Biochemist: The target is a DUF4926 domain-containing protein, with the sequence: MTLATCTGSKIACFEFMEDYHTTAITNQYITVITRDGIAWHVPVYDGDTYEVTDSDGNTAIFVV

The starting antibody Fv is: VH: EVQLVQSGAEVKKPGSSVKVSCKASGYTFTDYIISWVRQAPGQGLEWMGEIYPYDGSTYYAQKFQGRVTITADESTSTAYMELSSLRSEDTAVYYCARGKEPGQMIIVYWGQGTLVTVSS VL: NFMLTQPHSVSESPGKTVTISCTRSSGNIENYAVQWYQQRPGSAPTTVIYRWSKRASGVPDRFSGSIDSSSNSASLTISGLKTEDEADYYCQSLDVDIYTLVFGGGTKLTVL

In silico complex, binder last:
């Protein structure tokens, strides 16, 4: 099972330097599963990083 | 205000297809996942699949794989669900629903539902 | 793969408290967020609880959600029951292995 590592977050369910399971990884997005079983589609941001921004403007960043 | 407005009721014959629309307003359409859930008369809720309009990616429930196609048109802020090879068991109300946060799939907004009746 | 099992029906008098259970057949419920939906007759569902215990916007605080790890179940509790609470209630979690939103069978709440 492939993991994504959070390298920065202001979104509460994602913690710095923690690993999260993925259900899909492409060159355009990953699907990250939180520890409480919620899916997030996280688009590619900059080559090999993936970034999502919530409705409050808080971001979480991942590498695979 | 977030709104999801679905197309009107349809009556279909077995073996045909149906395409239900879900027009979104009040938010940035591409940022939020649209999910499709159906409910047969007197039955519970059943998830069919979803689309993330940002990149067009989809997930489909295994039961519907090969019969369902979910699409989105950014220019009209409209999602579509097409179900092919219809059977009487596909008679149901079909709902579109939107996630709570960009990219996240926790349903918090629901369309009004579209009744599809499949009868010979 | 798992199932979410709910009682078919529950009933209680106005002003009282009712609890609707949702039992997960495999995997620890504390690791898989539970959502709750309310559906009044003839209407679309509305979301009342997400992530076990968080109320959706506009939901009165007499609605609450909890889990019990020993029975591997989630519960929706409605206190101060009103006749308008008469509805079908569904729990839901994501099946992460097959990426499918799984719903419980639903519970019909009657307020007598």
């Amino acid at each position: 099972m492939t993991l994504a590592t959070c390298t920065g977050s202001k979104i509460a369910c994602f913690e710095f330097m923690e690993d999260y399971h993925t259900t899909a990884i492409t060159n355009q997005y990953i699907t990250v599963i939180t520890r409480d079983g919620i899916a997030w589609h996280v688009p590619v941001y900059d080559g090999d990083t993936y970034e999502v921004t919530d409705s409050d403007g808080n971001t979480a960043i991942f590498v695979v | 205000e977030v709104q999801l407005v679905q197309s009107g009721a349809e009556v279909k014959k077995p073996g045909s297809s149906v395409k239900v629309s879900c027009k979104a307003s009040g938010y940035t359409f591409t940022d939020y996942i649209i999910s499709w859930v159906r409910q047969a008369p007197g039955q519970g809720l059943e998830w069919m699949g979803e689309i993330y309009p940002y990149d067009g990616s989809t997930y489909y429930a295994q039961k519907f794989q090969g019969r369902v196609t979910i699409t989105a048109d950014e220019s009209t802020s409209t999602a579509y669900m097409e179900l092919s090879s219809l059977r009487s068991e596909d008679t149901a109300v079909y709902y579109c629903a939107r996630g709570k946060e960009p990219g996240q799939m926790i349903i918090v907004y629901w369309g009004q539902g579209t009744l599809v009746t499949v009868s010979s | 793969n798992f199932m979410l099992t709910q009682p078919h029906s529950v009933s209680e008098s106005p002003g009282k408290t009712v609890t609707i259970s949702c039992t997960r057949s495999s995997g620890n419920i504390e690791n898989y967020a539970v959502q709750w939906y309310q559906q009044r007759p003839g209407s679309a569902p509305t979301t009342v609880i997400y992530r076990w215990s968080k109320r959706a916007s506009g939901v009165p605080d007499r609605f609450s959600g909890s889990i019990d790890s020993s029975s591997n179940s989630a519960s929706l509790t409605i206190s101060g029951l009103k006749t308008e609470d008469e509805a079908d209630y569904y729990c839901q979690s994501l099946d992460v292995d097959i990426y499918t939103l799984v719903f419980g069978g639903g519970t019909k709440l009657t307020v007598l």

Structural biologist: All the structures and binding outcomes here are computed predictions, not measurements.

Biochemist: With each chain numbered sequentially, what does heavy G103L do?

Structural biologist: Predicted binding is greatly reduced. Heavy Gly103, in CDR-H3, makes a backbone-to-backbone hydrogen bond with target His41, and the mutant cannot be placed reliably. Such close backbone pairing probably leaves little room for a side chain.

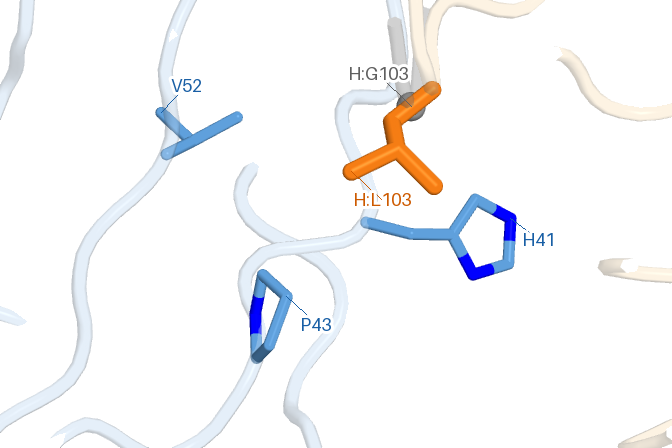
Heavy G103L is shown with the old residue gray, the new one orange, and target His41, Pro43 and Val52 blue. These views use one predicted model apiece and draw its polar contacts as dashes; some don't hold up in repeat predictions, and the text doesn't count them.

Biochemist: What about heavy Y54I with light Y99M?

Structural biologist: Predicted binding is essentially unchanged. Heavy Ile54 rests against target Pro43 as the tyrosine does. In CDR-L3, light Met99 keeps the contact with target Ala39 and adds Thr23 and Thr31, while heavy Tyr59 loses its hydrogen bond to that Thr31. Gains and losses may cancel.

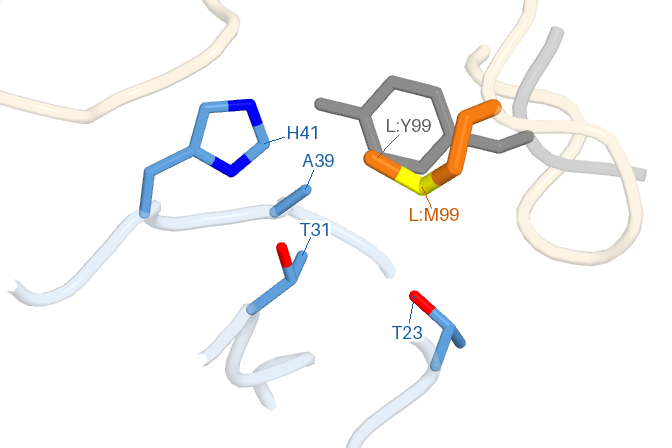
Light Y99M is shown with target Thr23, Thr31, Ala39 and His41.

Biochemist: And heavy S57H/Y59Q, in CDR-H2?

Structural biologist: That leaves predicted binding about the same. Heavy His57 reaches target His41 as well as Tyr29, whereas heavy Gln59 gives up the tyrosine's hydrogen bonds to target Thr23 and Thr31.

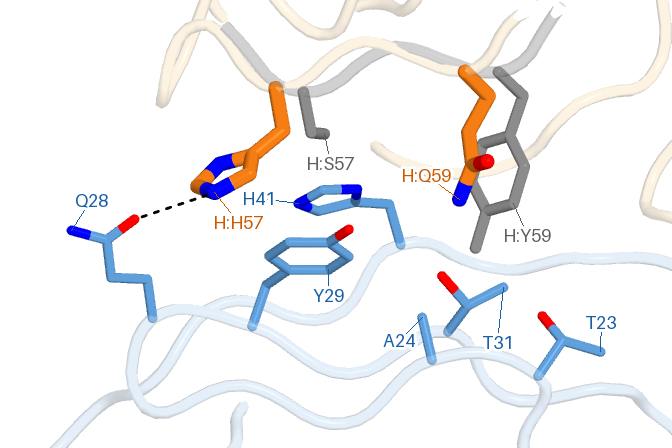
Heavy S57H/Y59Q appears with target Thr23, Tyr29, Thr31 and His41.

Biochemist: How does heavy I33Y with light L94W fare?

Structural biologist: It is expected to be a weaker binder. Heavy Tyr33 still meets target His41, and light Trp94 adds target Ile38 to Ala39. However, the antibody shifts, and heavy Tyr52 and Tyr54 come away from target His41 and Pro43. The added bulk at either position may be responsible.

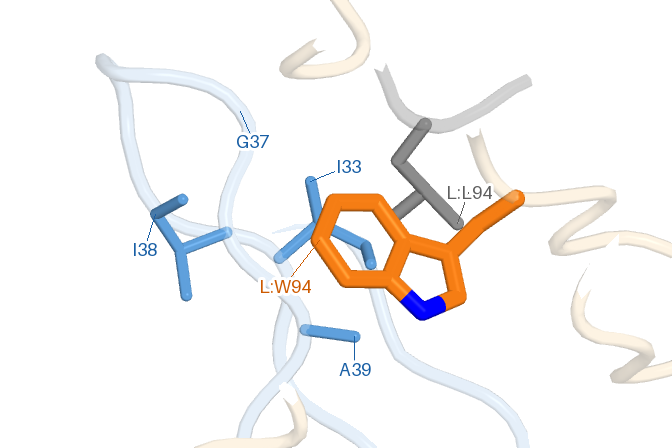
Light L94W is shown with target Ile33, Gly37, Ile38 and Ala39.

Biochemist: What happens with heavy E50N?

Structural biologist: Predicted binding is reduced. Heavy Glu50 hydrogen-bonds to target His41, but the shorter, neutral asparagine makes no lasting contact. Heavy Ser57 picks up a bond to that histidine, apparently a poor substitute for the carboxylate.

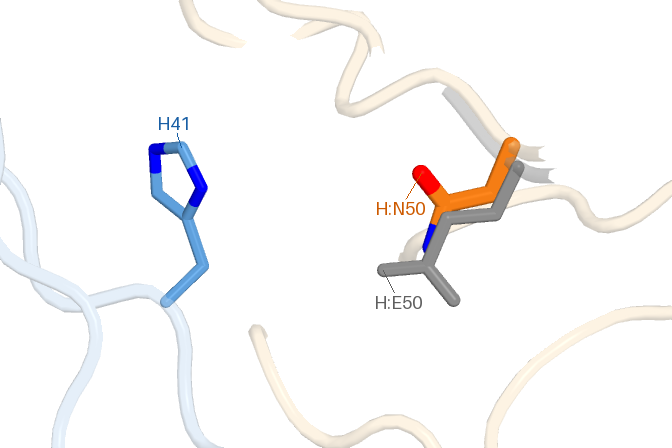
Heavy E50N appears beside target His41.

Biochemist: And light N31R/A33K, in CDR-L1?

Structural biologist: Predicted binding is sharply reduced, and no dependable pose emerges. In the template, light Asn31 only grazes the target, while light Ala33 bonds to the backbone of target Asp36 and lies against Ile38. Lysine may overfill that spot, though the edits are not separated.

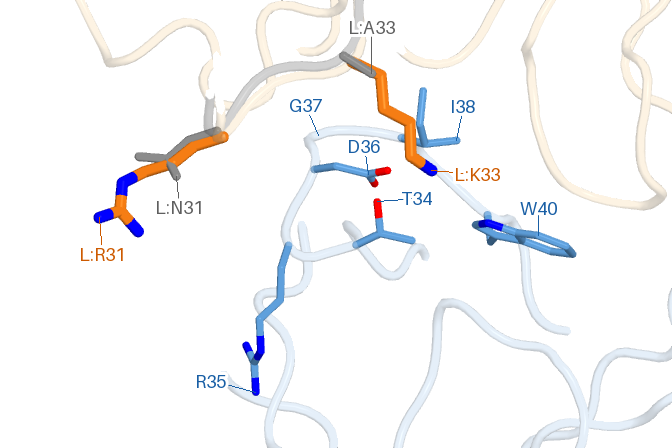
Light N31R/A33K is laid onto the template's pose near target Arg35, Asp36, Gly37 and Ile38.

Biochemist: What does heavy Y59K do?

Structural biologist: Predicted binding is roughly unchanged. Lysine merely brushes target Thr23 and Ala24, so the tyrosine's hydrogen bonds to target Thr23 and Thr31 seem dispensable. Water may satisfy those hydroxyls about as well.

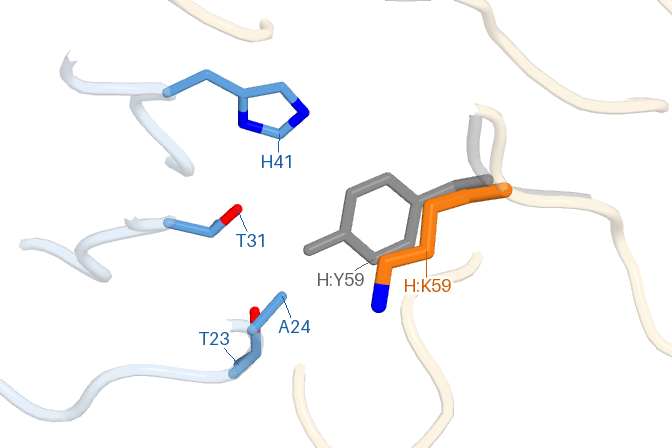
Heavy Y59K is shown with target Thr23, Ala24 and Thr31.

Biochemist: How about heavy Y32F/Q104Y?

Structural biologist: This mutant is expected to be a much weaker binder, with no trustworthy pose. Heavy Tyr32 hardly reaches target Ser55, whereas heavy Gln104 nestles against target Ile38 and Trp40. A ring crowding that site is the likelier cause, but either edit could contribute.

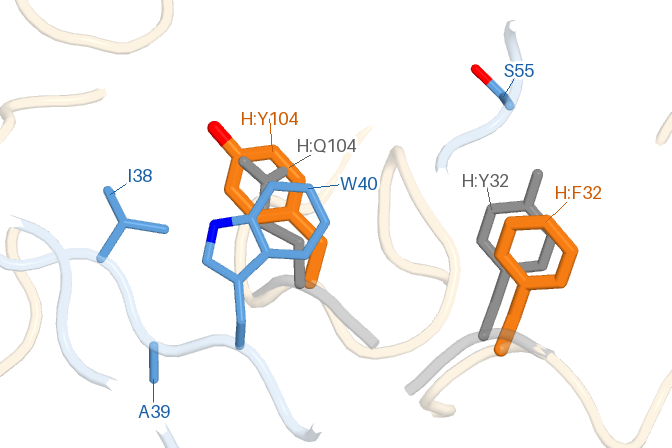
Heavy Y32F/Q104Y appears with target Ile38, Trp40 and Ser55.

Biochemist: And light Y99L?

Structural biologist: Predicted binding is improved, and this mutant replaces the starting design as the template. Light Leu99 leans on target Thr31 instead of Ala39. Heavy Met105 now packs against that alanine, heavy Tyr54 reaches target Gln28, and light Asn31 gains a backbone bond to target Gly37. A compact, branched side chain may let the loops settle better. Still, the mutant with light Met99 shares most of these gains without benefit, so the contacts explain only part of it.

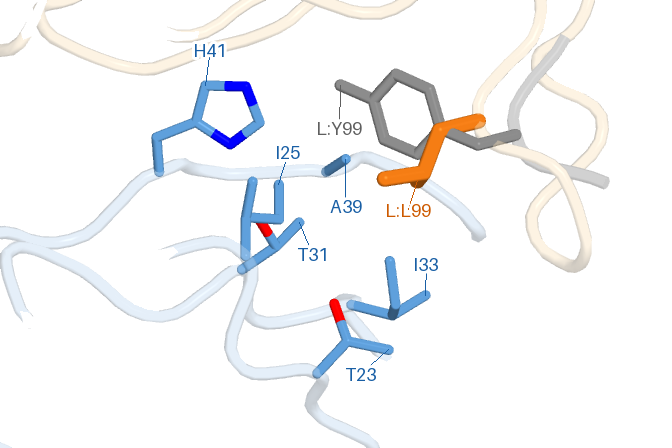
Light Y99L is shown with target Thr31, Ile33 and Ala39.

Biochemist: What comes of heavy Y59M/I106Y?

Structural biologist: Against the new template, predicted binding is reduced. Heavy Tyr59 touches target His41 here, and methionine moves to target Ile25. Heavy Tyr106 keeps the isoleucine's contact with target Ile38. Since heavy position 59 tolerates other edits, I suspect the larger ring at 106, though the contacts show no clear cause.

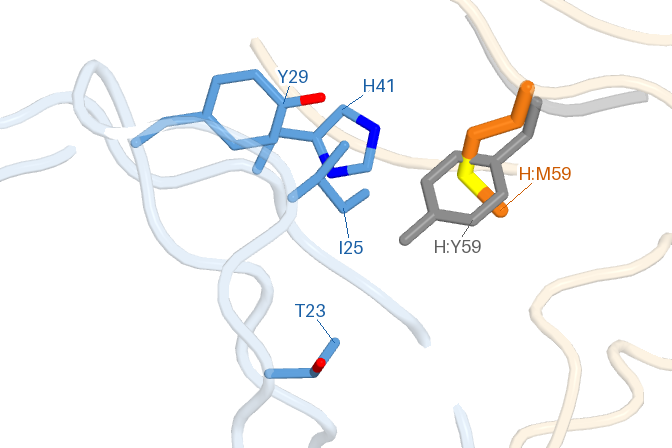
Heavy Y59M appears with target Ile25, Tyr29 and His41.

Biochemist: And heavy Y54S/G103K?

Structural biologist: A far weaker binder is expected. Heavy Ser54 loses the tyrosine's packing on target Gln28 and Pro43. Heavy Lys103 keeps the backbone bond and adds contacts with target His41, Pro43 and Val52, but heavy Ile33 and Glu50 let go of that histidine. The lysine may displace better partners, and the missing ring may add to the cost.

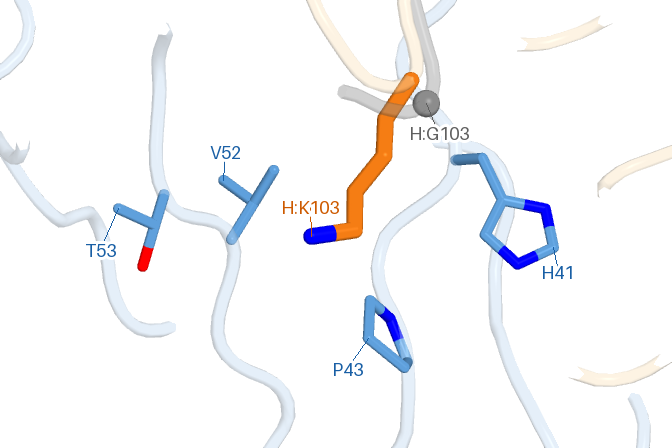
Heavy G103K is shown with target His41, Pro43 and Val52.

Biochemist: What about heavy Y52F with light K54N?

Structural biologist: It is expected to be a stronger binder, and both edits join the template. Heavy Phe52 covers target Tyr29 and His41 just as tyrosine does, and light position 54 has no stable contact either way. Shedding a hydroxyl could make the ring easier to bury, but the contacts do not explain the gain or assign it to either edit.

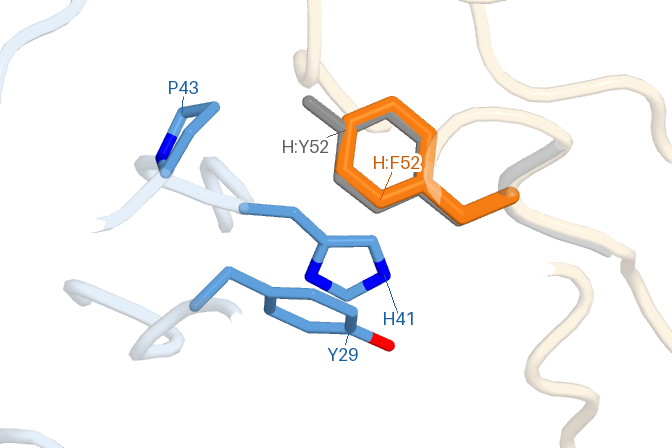
Heavy Y52F appears with target Tyr29, His41 and Pro43.

Biochemist: How does heavy P102T do?

Structural biologist: Predicted binding is greatly reduced. Heavy Pro102 sits against target Asp54, and threonine trades that for a hydrogen bond to the backbone of target Thr53. Proline's rigid ring probably holds CDR-H3 in a shape worth more than the new bond.

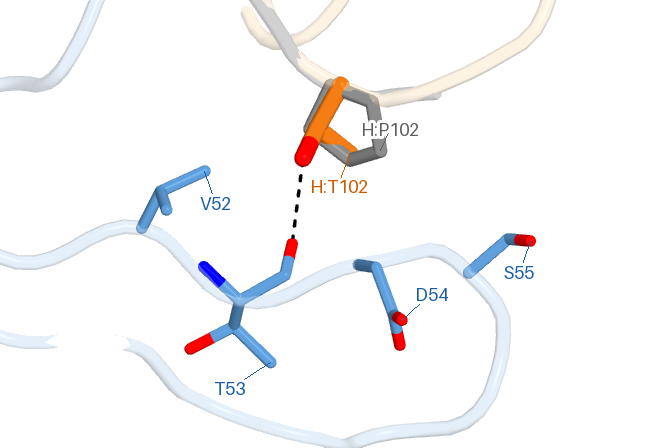
Heavy P102T is shown with target Thr53, Asp54 and Ser55.

Biochemist: And heavy P102N/Q104V?

Structural biologist: This too is expected to be a much weaker binder. Heavy Asn102 makes the same trade as threonine, and heavy Val104 keeps target Trp40 but loses Ile38. That fits a need for proline, although the shorter valine may also hurt.

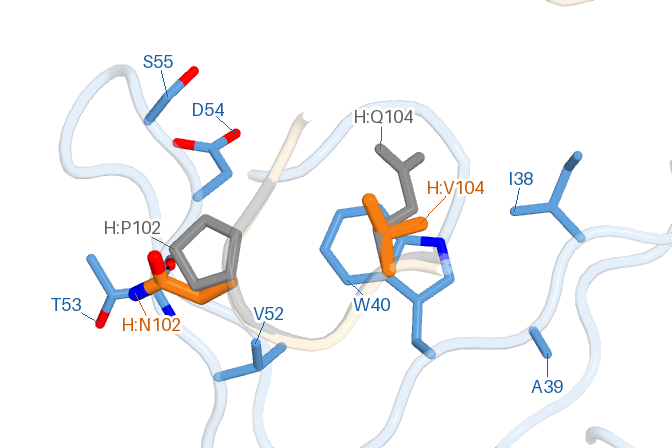
Heavy P102N/Q104V appears with target Ile38, Trp40, Thr53 and Asp54.

Biochemist: What about heavy P102Y/Q104K?

Structural biologist: Predicted binding is again severely reduced. The edits replace residues that pack on target Asp54, Ile38 and Trp40, and the mutant's placement is too uncertain to read new contacts. Loss of the proline is a plausible common cause.

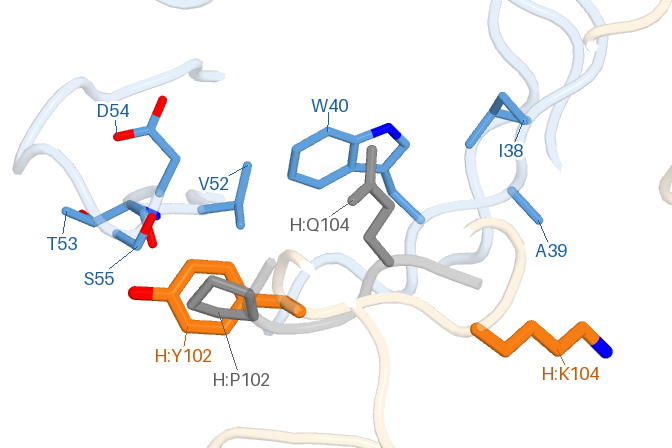
Heavy P102Y/Q104K is laid onto the template's pose near target Ile38, Trp40 and Asp54.

Biochemist: What does heavy F52D do?

Structural biologist: It leaves predicted binding much reduced. Aspartate cannot cover target Tyr29 and scarcely meets His41. Nearby, heavy Tyr54 loses target Gln28, and heavy Asp55 loses its bond to target Thr26 and its packing on Tyr29. The aromatic ring seems to support this whole stretch of CDR-H2.

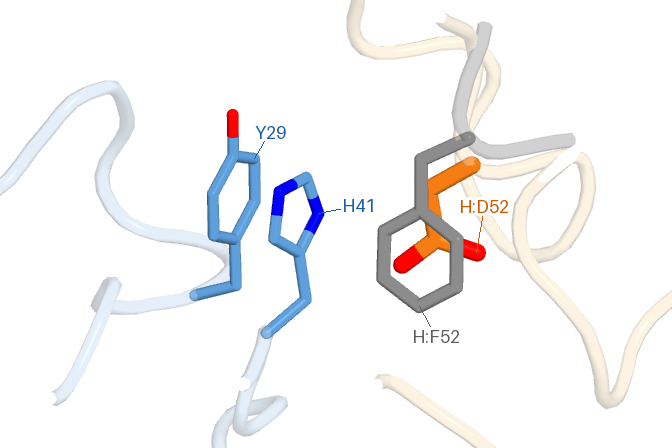
Heavy F52D is shown with target Tyr29 and His41.

Biochemist: And light R51K, in CDR-L2?

Structural biologist: Predicted binding is effectively unchanged, so the template keeps arginine. Lysine preserves the salt bridge to target Asp36, suggesting that either positive side chain serves.

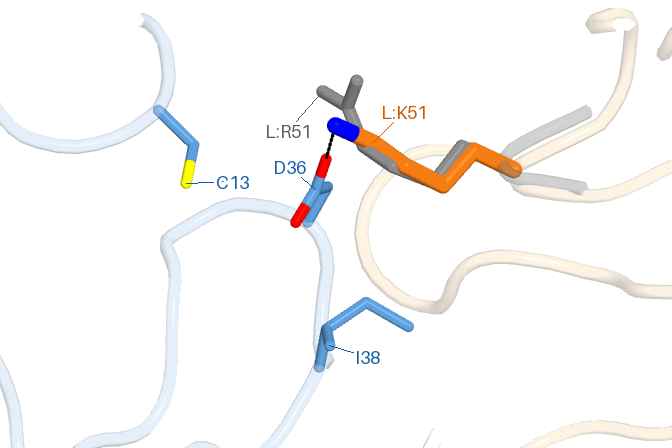
Light R51K appears with target Asp36 and Ile38.

Biochemist: How does heavy I106L/V108G fare?

Structural biologist: Predicted binding is improved, and both edits are kept. Heavy Leu106 lies against target Ile38 as isoleucine does, and heavy position 108 has no persistent contact before or after. Light Asn31 even loses its backbone bond to target Gly37, so the contacts do not account for the gain. Leucine's shape or glycine's flexibility might ease the fit of CDR-H3.

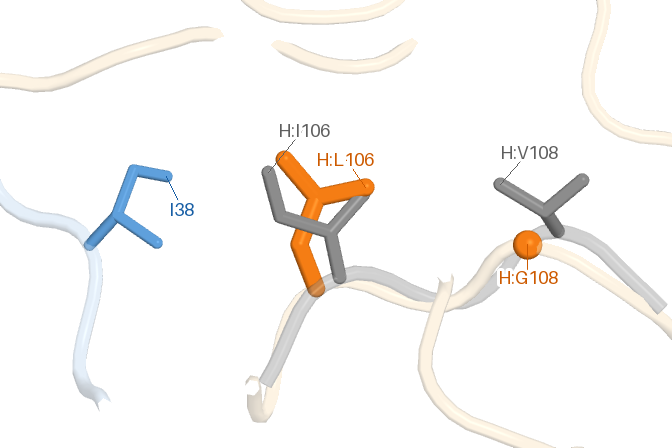
Heavy I106L/V108G is shown with target Ile38.

Biochemist: Which design ranks highest overall?

Structural biologist: The one carrying heavy Y52F/I106L/V108G and light K54N/Y99L. It is expected to be a much stronger binder than the start, and its interface is modelled with confidence. Its sequence is: VH: EVQLVQSGAEVKKPGSSVKVSCKASGYTFTDYIISWVRQAPGQGLEWMGEIFPYDGSTYYAQKFQGRVTITADESTSTAYMELSSLRSEDTAVYYCARGKEPGQMLIGYWGQGTLVTVSS VL: NFMLTQPHSVSESPGKTVTISCTRSSGNIENYAVQWYQQRPGSAPTTVIYRWSNRASGVPDRFSGSIDSSSNSASLTISGLKTEDEADYYCQSLDVDILTLVFGGGTKLTVL

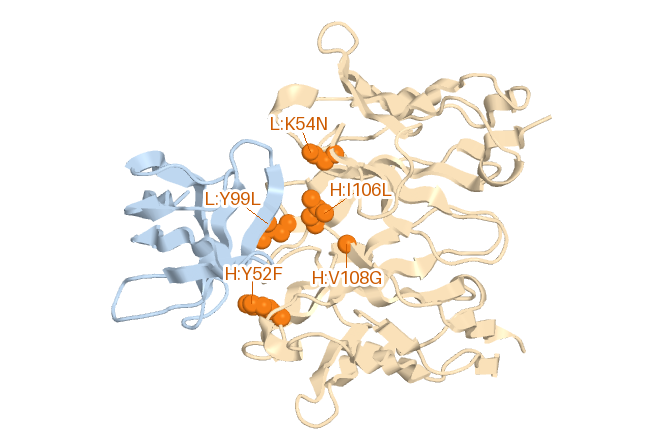
The final complex has the target in pale blue, the binder in pale orange, and side chains that differ from the start as orange spheres.

Biochemist: So what does this target want from a binder?

Structural biologist: The predictions favor a CDR-H3 that pairs its backbone with the target strand at Ala39 and His41, through heavy Met105 and Gly103. They favor keeping proline at heavy 102, glycine at 103 and probably glutamine at 104, with an aliphatic residue at 106 against target Ile38.

Around target His41 and Tyr29, they favor glutamate at heavy 50 and an aromatic ring at heavy 52. Leucine suits light 99, beside target Thr31, and either arginine or lysine at light 51 pairs with target Asp36. Heavy 59 looks comparatively tolerant.

They argue against long side chains at heavy 103 and aspartate at heavy 52. On the less certain evidence of paired edits, they also disfavor extra bulk at heavy 33, 104 and 106 or light 33 and 94. New contacts do not appear to pay when they disturb the existing fit along that strand.